Student: Which surface of the target does this binder cover? The target is a carrier domain-containing protein from Cyanophyceae: MWRKLTSLFHSLSSYSDLSPDLGMRRRINQALRSRPSLAPSEWYEYFWRQRGVSRDVAALIYTRMEHYSGLNFSRVVPGDRLEEDLKISLVSWFDWHLSLCDDFQQKFGVDLSECFDLHALKTVEELMLFLDRQLLPINH

The starting design is a 69-residue minibinder: MSEAERFLERVKSELRRRATPEEYERVVSSLEEAESPRDLHERLYESTASHPKRFKPVIDIVRKYVRSL

This is the structural model for those sequences.
């Protein structure tokens, strides 16, 4: 009997416990404002081509991470730390990491569910290299 | 029956279909401790992480409902 859970879901009248922290999102986007804004192809060419990350992975992350987080990803750099700098889990949808796995599988046909460990990935660069490596040796 | 009650019964039913009796009891006990919809999702995800493909349908039921709140 899930009476406590039933009561919990009946008492919800707002999105406050489900919503991204919009104040923090605004603060981080304000801090990002001091940086150049790069179009998707510029973001790839300037940061990811030389690091060996494919254009398709860079394009996916540029679009989808902004969608989940509300952060202006055109201004994000490889060294940004996902939690310490971007507060990604605080400012994004509650299930953003599963949404990323779903979107990656839809685009590339690769299931990340058994190898994706968020605790092992500190920076945007580490996330990008991990994702691109899942396409090796492959062209899958 | 309320929408929340239907949701929770669906979660229990799908979990029972996919879990061993021992897994079912362990997961349900963890879910009963949840303090919020987000916490419920986190507990389900963590307690079923050993078999992500088997439990993905249960996780997706919860994601869909919580997103609708």

Tutor: It covers a hydrophobic stretch formed by the target's Trp2, Leu5, Phe9, Leu18 and Phe94, and extends to an acidic region around Asp95, Asp102 and Asp111. All structures and outcomes here are computed predictions, not laboratory measurements.

Student: What does E32W/K53Y do to the starting design?

Tutor: It is predicted to destabilize the complex severely. Binder Glu32 originally rests against target Trp2, and Lys53 forms a salt bridge with target Asp111. The variant has no reliable placement, so added bulk and lost charge are only possible explanations. The starting design remains the current lead.

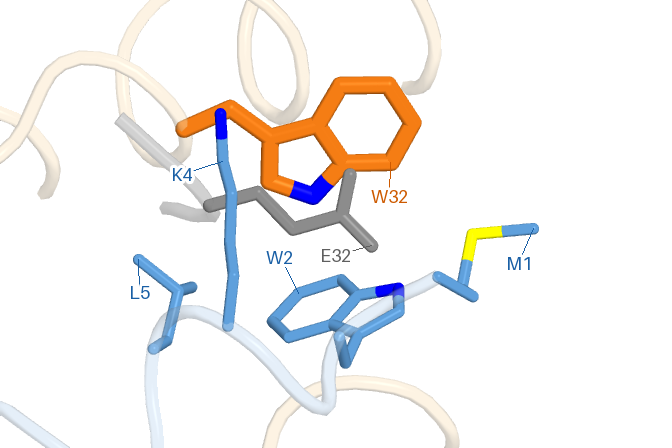
E32W is shown with the old side chain in gray, the new one in orange, and target Met1, Trp2, Lys4 and Leu5 in blue. Dashes in these pictures mark polar contacts in a single prediction; the text counts only contacts that most of the models share.

Student: And V66F, in helix 4?

Tutor: This substitution is predicted to stabilize the complex and gives the new current lead. Valine touches target Leu18 and Phe94, while phenylalanine also reaches Phe9, probably filling that hydrophobic space better. Elsewhere, helix 3 gains contacts with target Tyr15, Asp95 and His97, though binder Lys56 loses its salt bridge to Asp102.

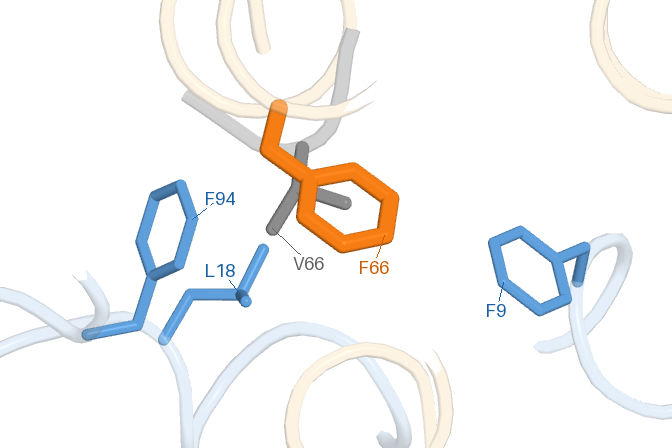
V66F is shown with target Phe9, Leu18 and Phe94.

Student: How about L69Q, at the binder's tail?

Tutor: Predicted stability is about the same, so it is not kept. Both side chains lie against target Tyr15, suggesting that this contact tolerates a polar residue.

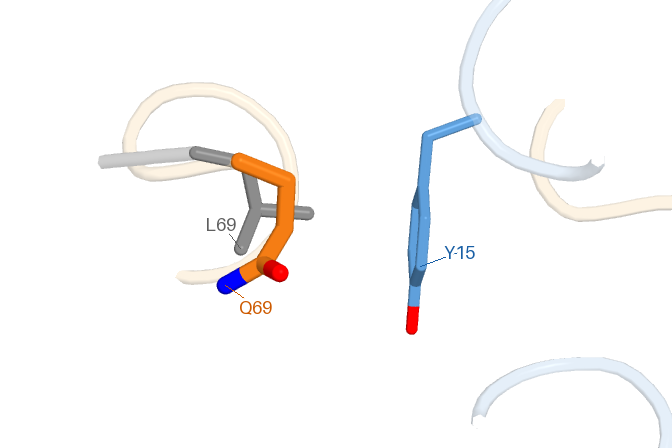
L69Q appears beside target Tyr15.

Student: What happens with K64S?

Tutor: It is predicted to be neutral, and the current lead stays. Neither lysine nor serine at this helix 4 position makes lasting contact with the target, which may be why the charge is dispensable.

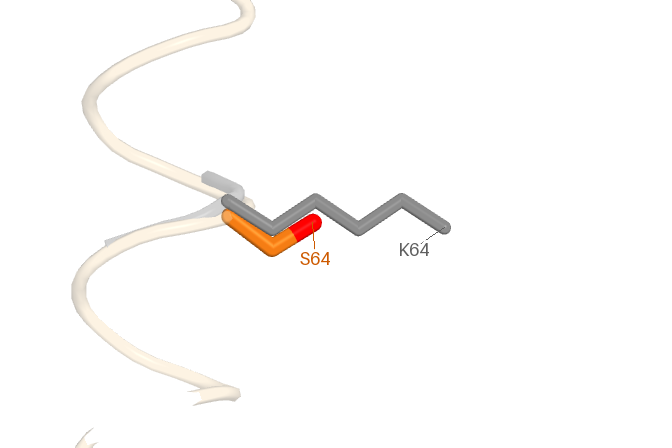
K64S is shown with no target residue near enough to draw.

Student: What about V11I, in helix 1?

Tutor: The modelled complex is about as stable as before. Valine touches target Trp2, whereas the larger isoleucine has no consistent partner, so that contact seems to matter little. Valine stays.

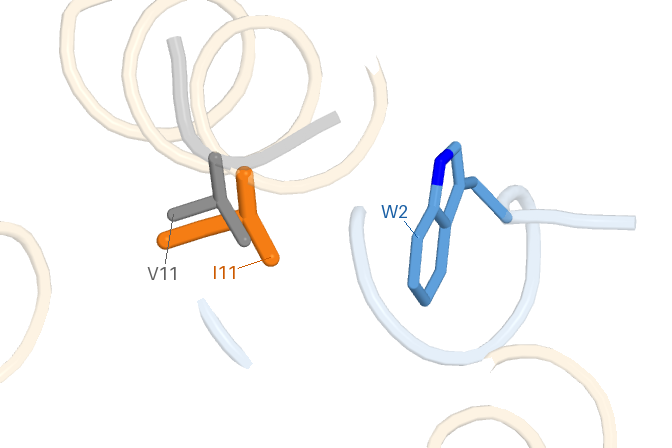
V11I appears with target Trp2.

Student: How does L31M/F66V fare?

Tutor: The pair is predicted to destabilize the complex greatly and is dropped. Methionine keeps leucine's contact with target Trp2, while valine retains target Leu18 and Phe94 but loses Phe9. Undoing V66F probably explains at least part of the loss, though L31M may contribute.

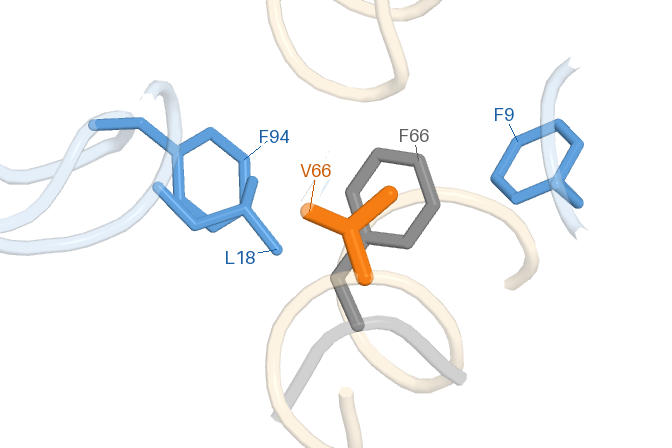
F66V is shown among target Phe9, Leu18 and Phe94.

Student: And V28W/E32N, both in helix 2?

Tutor: Little change in stability is predicted, and neither is kept. Tryptophan at 28 meets target Trp2 as valine does. Asparagine at 32 gives up glutamate's Trp2 contact and only grazes target Met1 and Leu5. The substitutions could each be neutral or could offset one another.

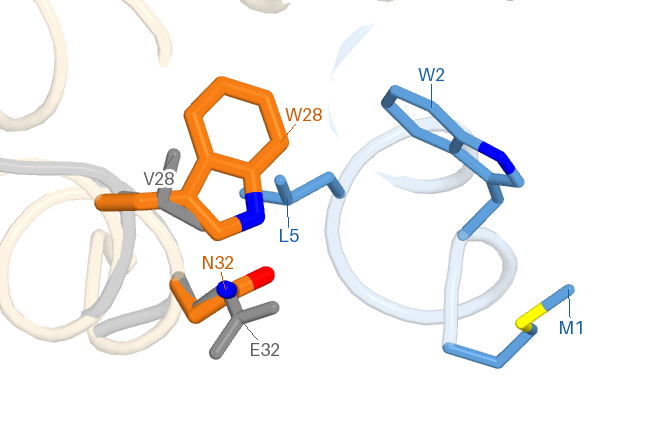
V28W and E32N appear with target Met1, Trp2 and Leu5.

Student: What does V28I do on its own?

Tutor: This round also leaves predicted stability level. Isoleucine preserves the contact with target Trp2, and its extra carbon brings no evident benefit, so the current lead keeps valine.

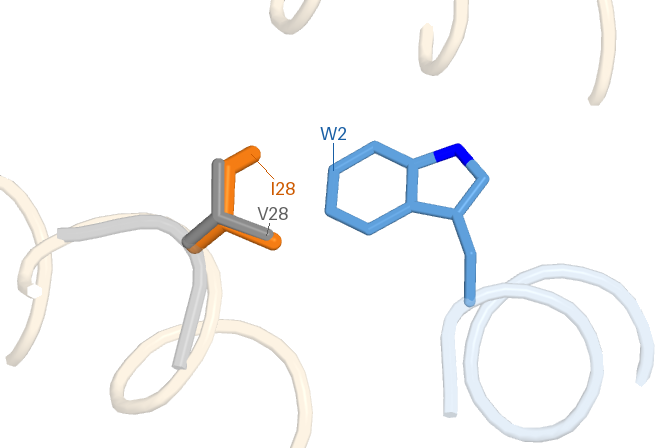
V28I is shown beside target Trp2.

Student: What about F66I?

Tutor: It is predicted to destabilize the complex, so phenylalanine stays. Isoleucine still meets target Leu18 and Phe94 but no longer reaches Phe9. Binder Tyr65 and Leu69 pick up contact with Phe9, apparently without making up for the missing ring.

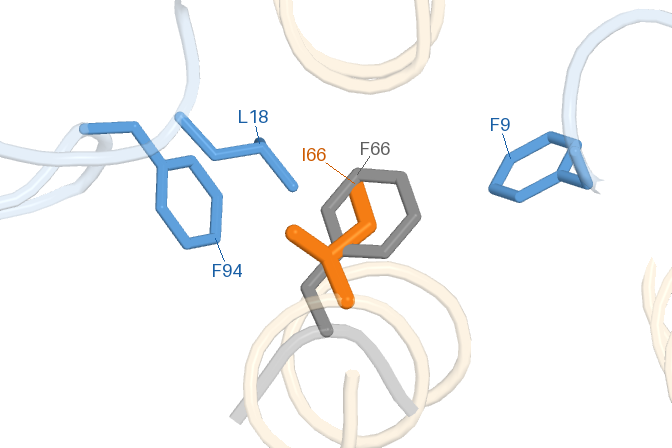
F66I appears with target Phe9, Leu18 and Phe94.

Student: How does S36I/H41N turn out?

Tutor: Destabilization is predicted, and the pair is set aside. In the loop before helix 3, Ser36 hydrogen-bonds to target Asp17, which isoleucine can only lean against. Binder His41 touches target Phe94 and Asp95, while the smaller asparagine keeps just Phe94. Either loss could be responsible.

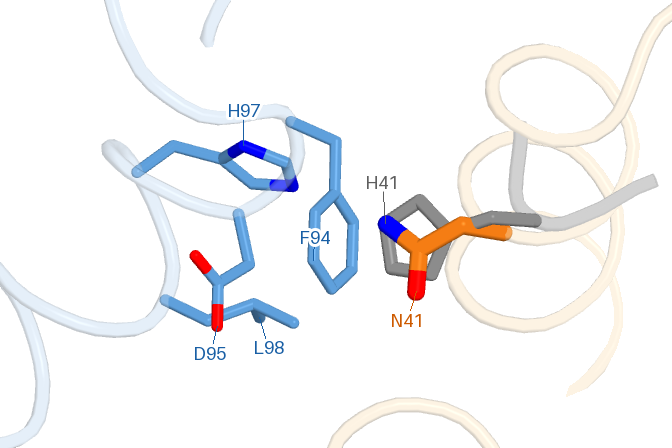
H41N is shown with target Phe94, Asp95, His97 and Leu98.

Student: And R63Y, in helix 4?

Tutor: That is predicted to destabilize the complex sharply, so arginine stays. Arg63 forms salt bridges with target Asp95 and Asp102, hydrogen-bonds to Ser99, and lies along Phe94 and Leu98. With tyrosine, no dependable binding arrangement emerges. A neutral ring presumably cannot replace a long, positive side chain at this acidic patch.

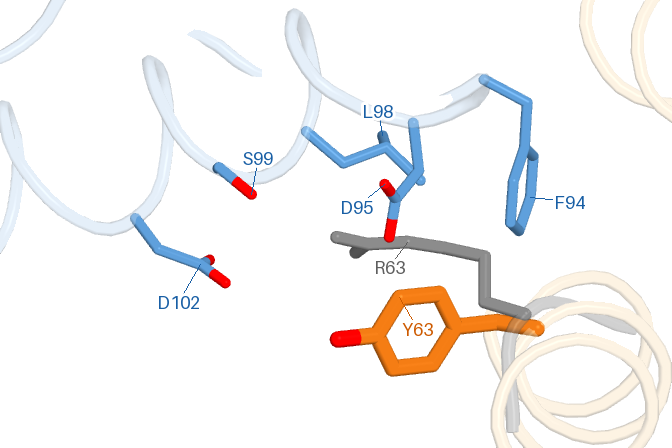
R63Y appears with target Phe94, Asp95, Leu98, Ser99 and Asp102.

Student: What comes of K12R/P37A?

Tutor: Together they are predicted to stabilize the complex, and both join V66F in the current lead. Arginine at 12 rests on target Trp2 as lysine does. At the start of helix 3, alanine keeps proline's contacts with target Phe9, Tyr15 and Leu18, and its backbone now hydrogen-bonds to that of Ser14. Unlike proline, alanine has a backbone NH to donate, which could explain the gain, but neither substitution is tested alone.

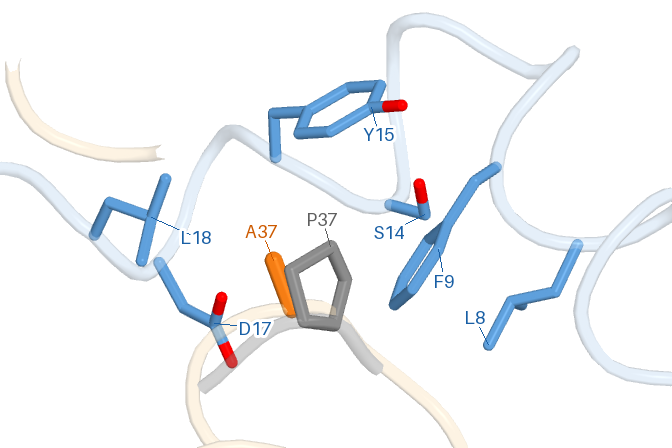
P37A is shown with target Leu8, Phe9, Ser14, Tyr15, Asp17 and Leu18.

Student: What about E32G/F66M?

Tutor: This pair is predicted to destabilize the complex and is not kept. Position 32 only brushes the target before and after. In the current lead, Phe66 contacts target Leu18 and Phe94; methionine touches both plus Phe9, so reaching Phe9 does not guarantee a gain. Methionine's flexibility, or glycine loosening helix 2, may be the cost.

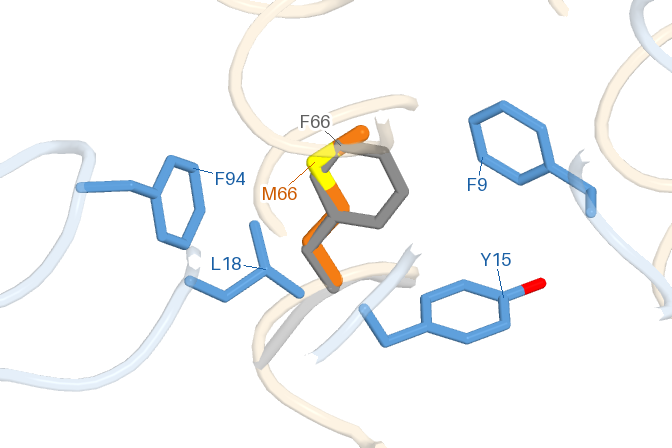
F66M appears with target Phe9, Tyr15, Leu18 and Phe94.

Student: And F66L alone?

Tutor: Leucine is predicted to destabilize the complex, so the current lead holds. It touches target Leu18 and Phe94 just as phenylalanine does, so those partners do not explain the result. A flat ring may fit them better, and binder Arg38 also loses a backbone hydrogen bond to target Asp17.

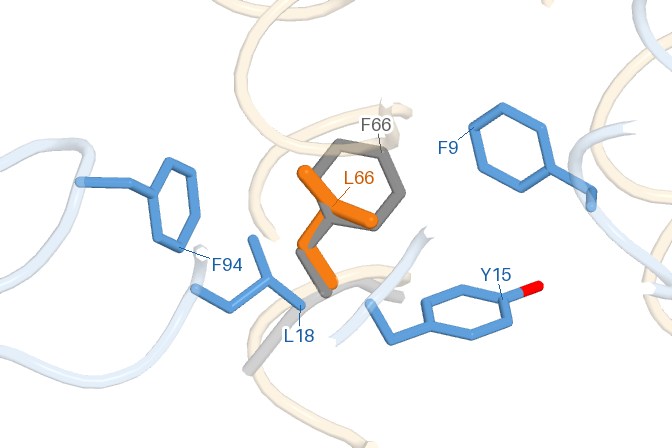
F66L is shown among target Phe9, Tyr15, Leu18 and Phe94.

Student: What does H41F do, in helix 3?

Tutor: Stability is predicted to stay much the same. Phenylalanine keeps histidine's contacts with target Phe94 and Asp95 and adds Leu98, while binder Arg63 loses touch with Phe94. Either ring seems acceptable, and histidine is retained.

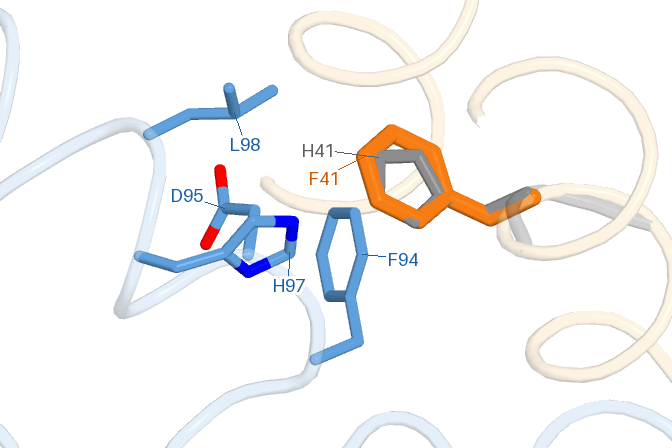
H41F appears with target Phe94, Asp95, His97 and Leu98.

Student: How about P52R?

Tutor: It is predicted neither to stabilize nor to destabilize the complex appreciably, so proline remains. Both residues, early in helix 4, sit against target Ser113 and Glu114. Despite its charge, arginine gains no salt bridge there.

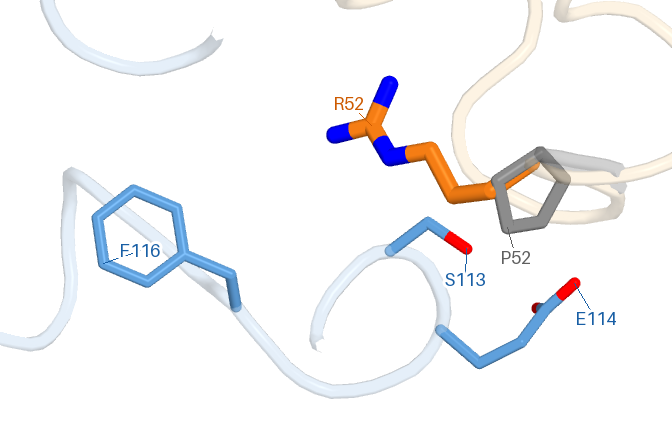
P52R is shown with target Ser113, Glu114 and Phe116.

Student: And E9D, in helix 1?

Tutor: The prediction is essentially unchanged, as is the current lead. Binder Glu9 only skims target Met1, and the shorter aspartate has no persistent contact, so there seems little to lose.

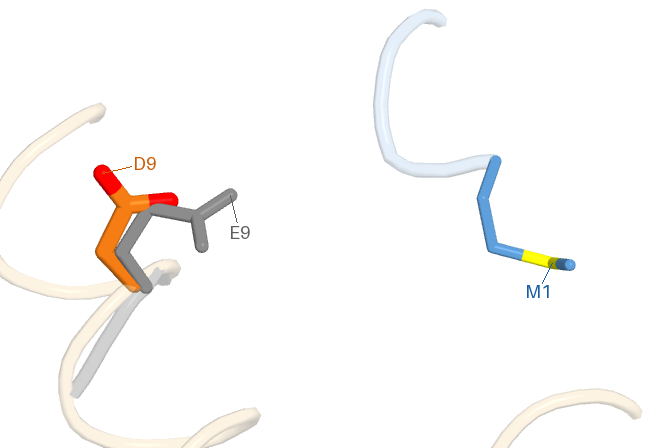
E9D appears near target Met1.

Student: What happens with F66R?

Tutor: It is predicted to destabilize the complex drastically and is discarded. Phenylalanine nestles against target Leu18 and Phe94, whereas the arginine variant cannot be placed with confidence. Burying a charge among those hydrophobic side chains is probably costly.

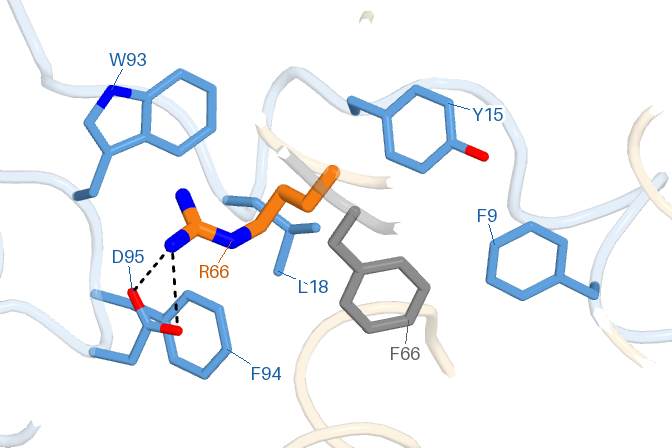
F66R is shown with target Phe9, Tyr15, Leu18, Trp93, Phe94 and Asp95.

Student: And Y65L/F66L?

Tutor: A large destabilization is predicted, and neither is kept. Binder Tyr65 lightly brushes target Tyr15, while its replacement meets Phe9. Leucine at 66 keeps target Leu18 and Phe94 and also reaches Phe9, but binder Phe7 and Ala37 lose that partner. Since F66L alone costs less, Y65L appears to add harm in this combination.

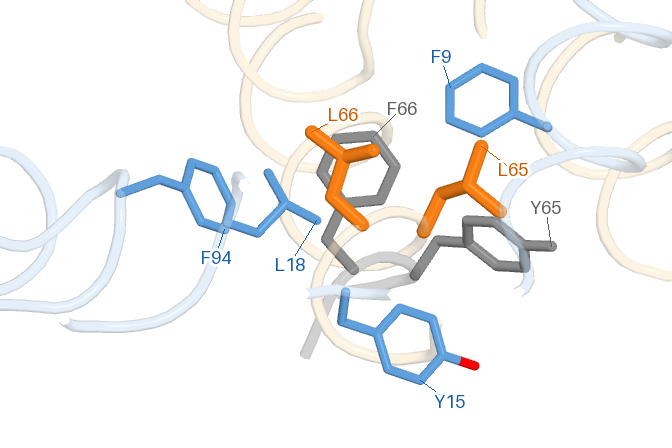
Y65L and F66L appear with target Phe9, Tyr15, Leu18 and Phe94.

Student: Which design comes out best overall?

Tutor: The one carrying K12R/P37A/V66F, which together are predicted to stabilize the complex greatly relative to the start, with a confidently modelled interface. Its sequence is: MSEAERFLERVRSELRRRATPEEYERVVSSLEEAESARDLHERLYESTASHPKRFKPVIDIVRKYFRSL

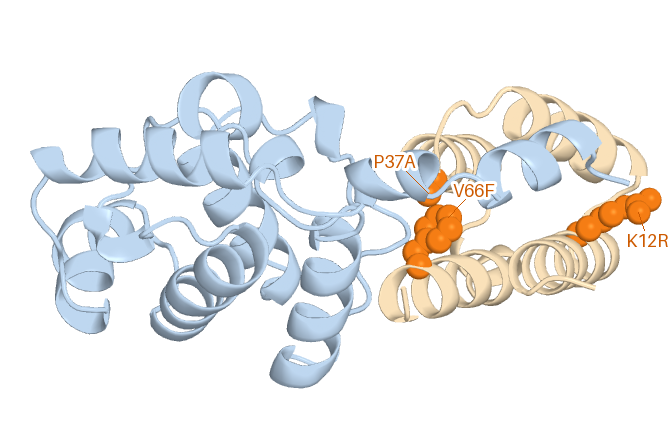
The whole final complex is shown with the target in pale blue, the binder in pale orange, and the K12R/P37A/V66F side chains as orange spheres.

Student: So what does this target want from a binder?

Tutor: The predictions favor phenylalanine at binder position 66, against target Leu18 and Phe94, and arginine at 63, pairing with target Asp95 and Asp102. They favor Ala37, with its backbone bond to target Ser14, together with Arg12 beside target Trp2. They also support keeping Ser36 as a hydrogen-bond partner for target Asp17, along with a ring at 41 against target Phe94.

They disfavor aliphatic side chains at 66, a positive charge there even more, and tyrosine at 63. The pairs E32W/K53Y and Y65L/F66L are also best avoided. Extra bulk at 11 or 28, near target Trp2, brings no predicted gain, and the single substitutions tried at 9, 52, 64 and 69 make little difference.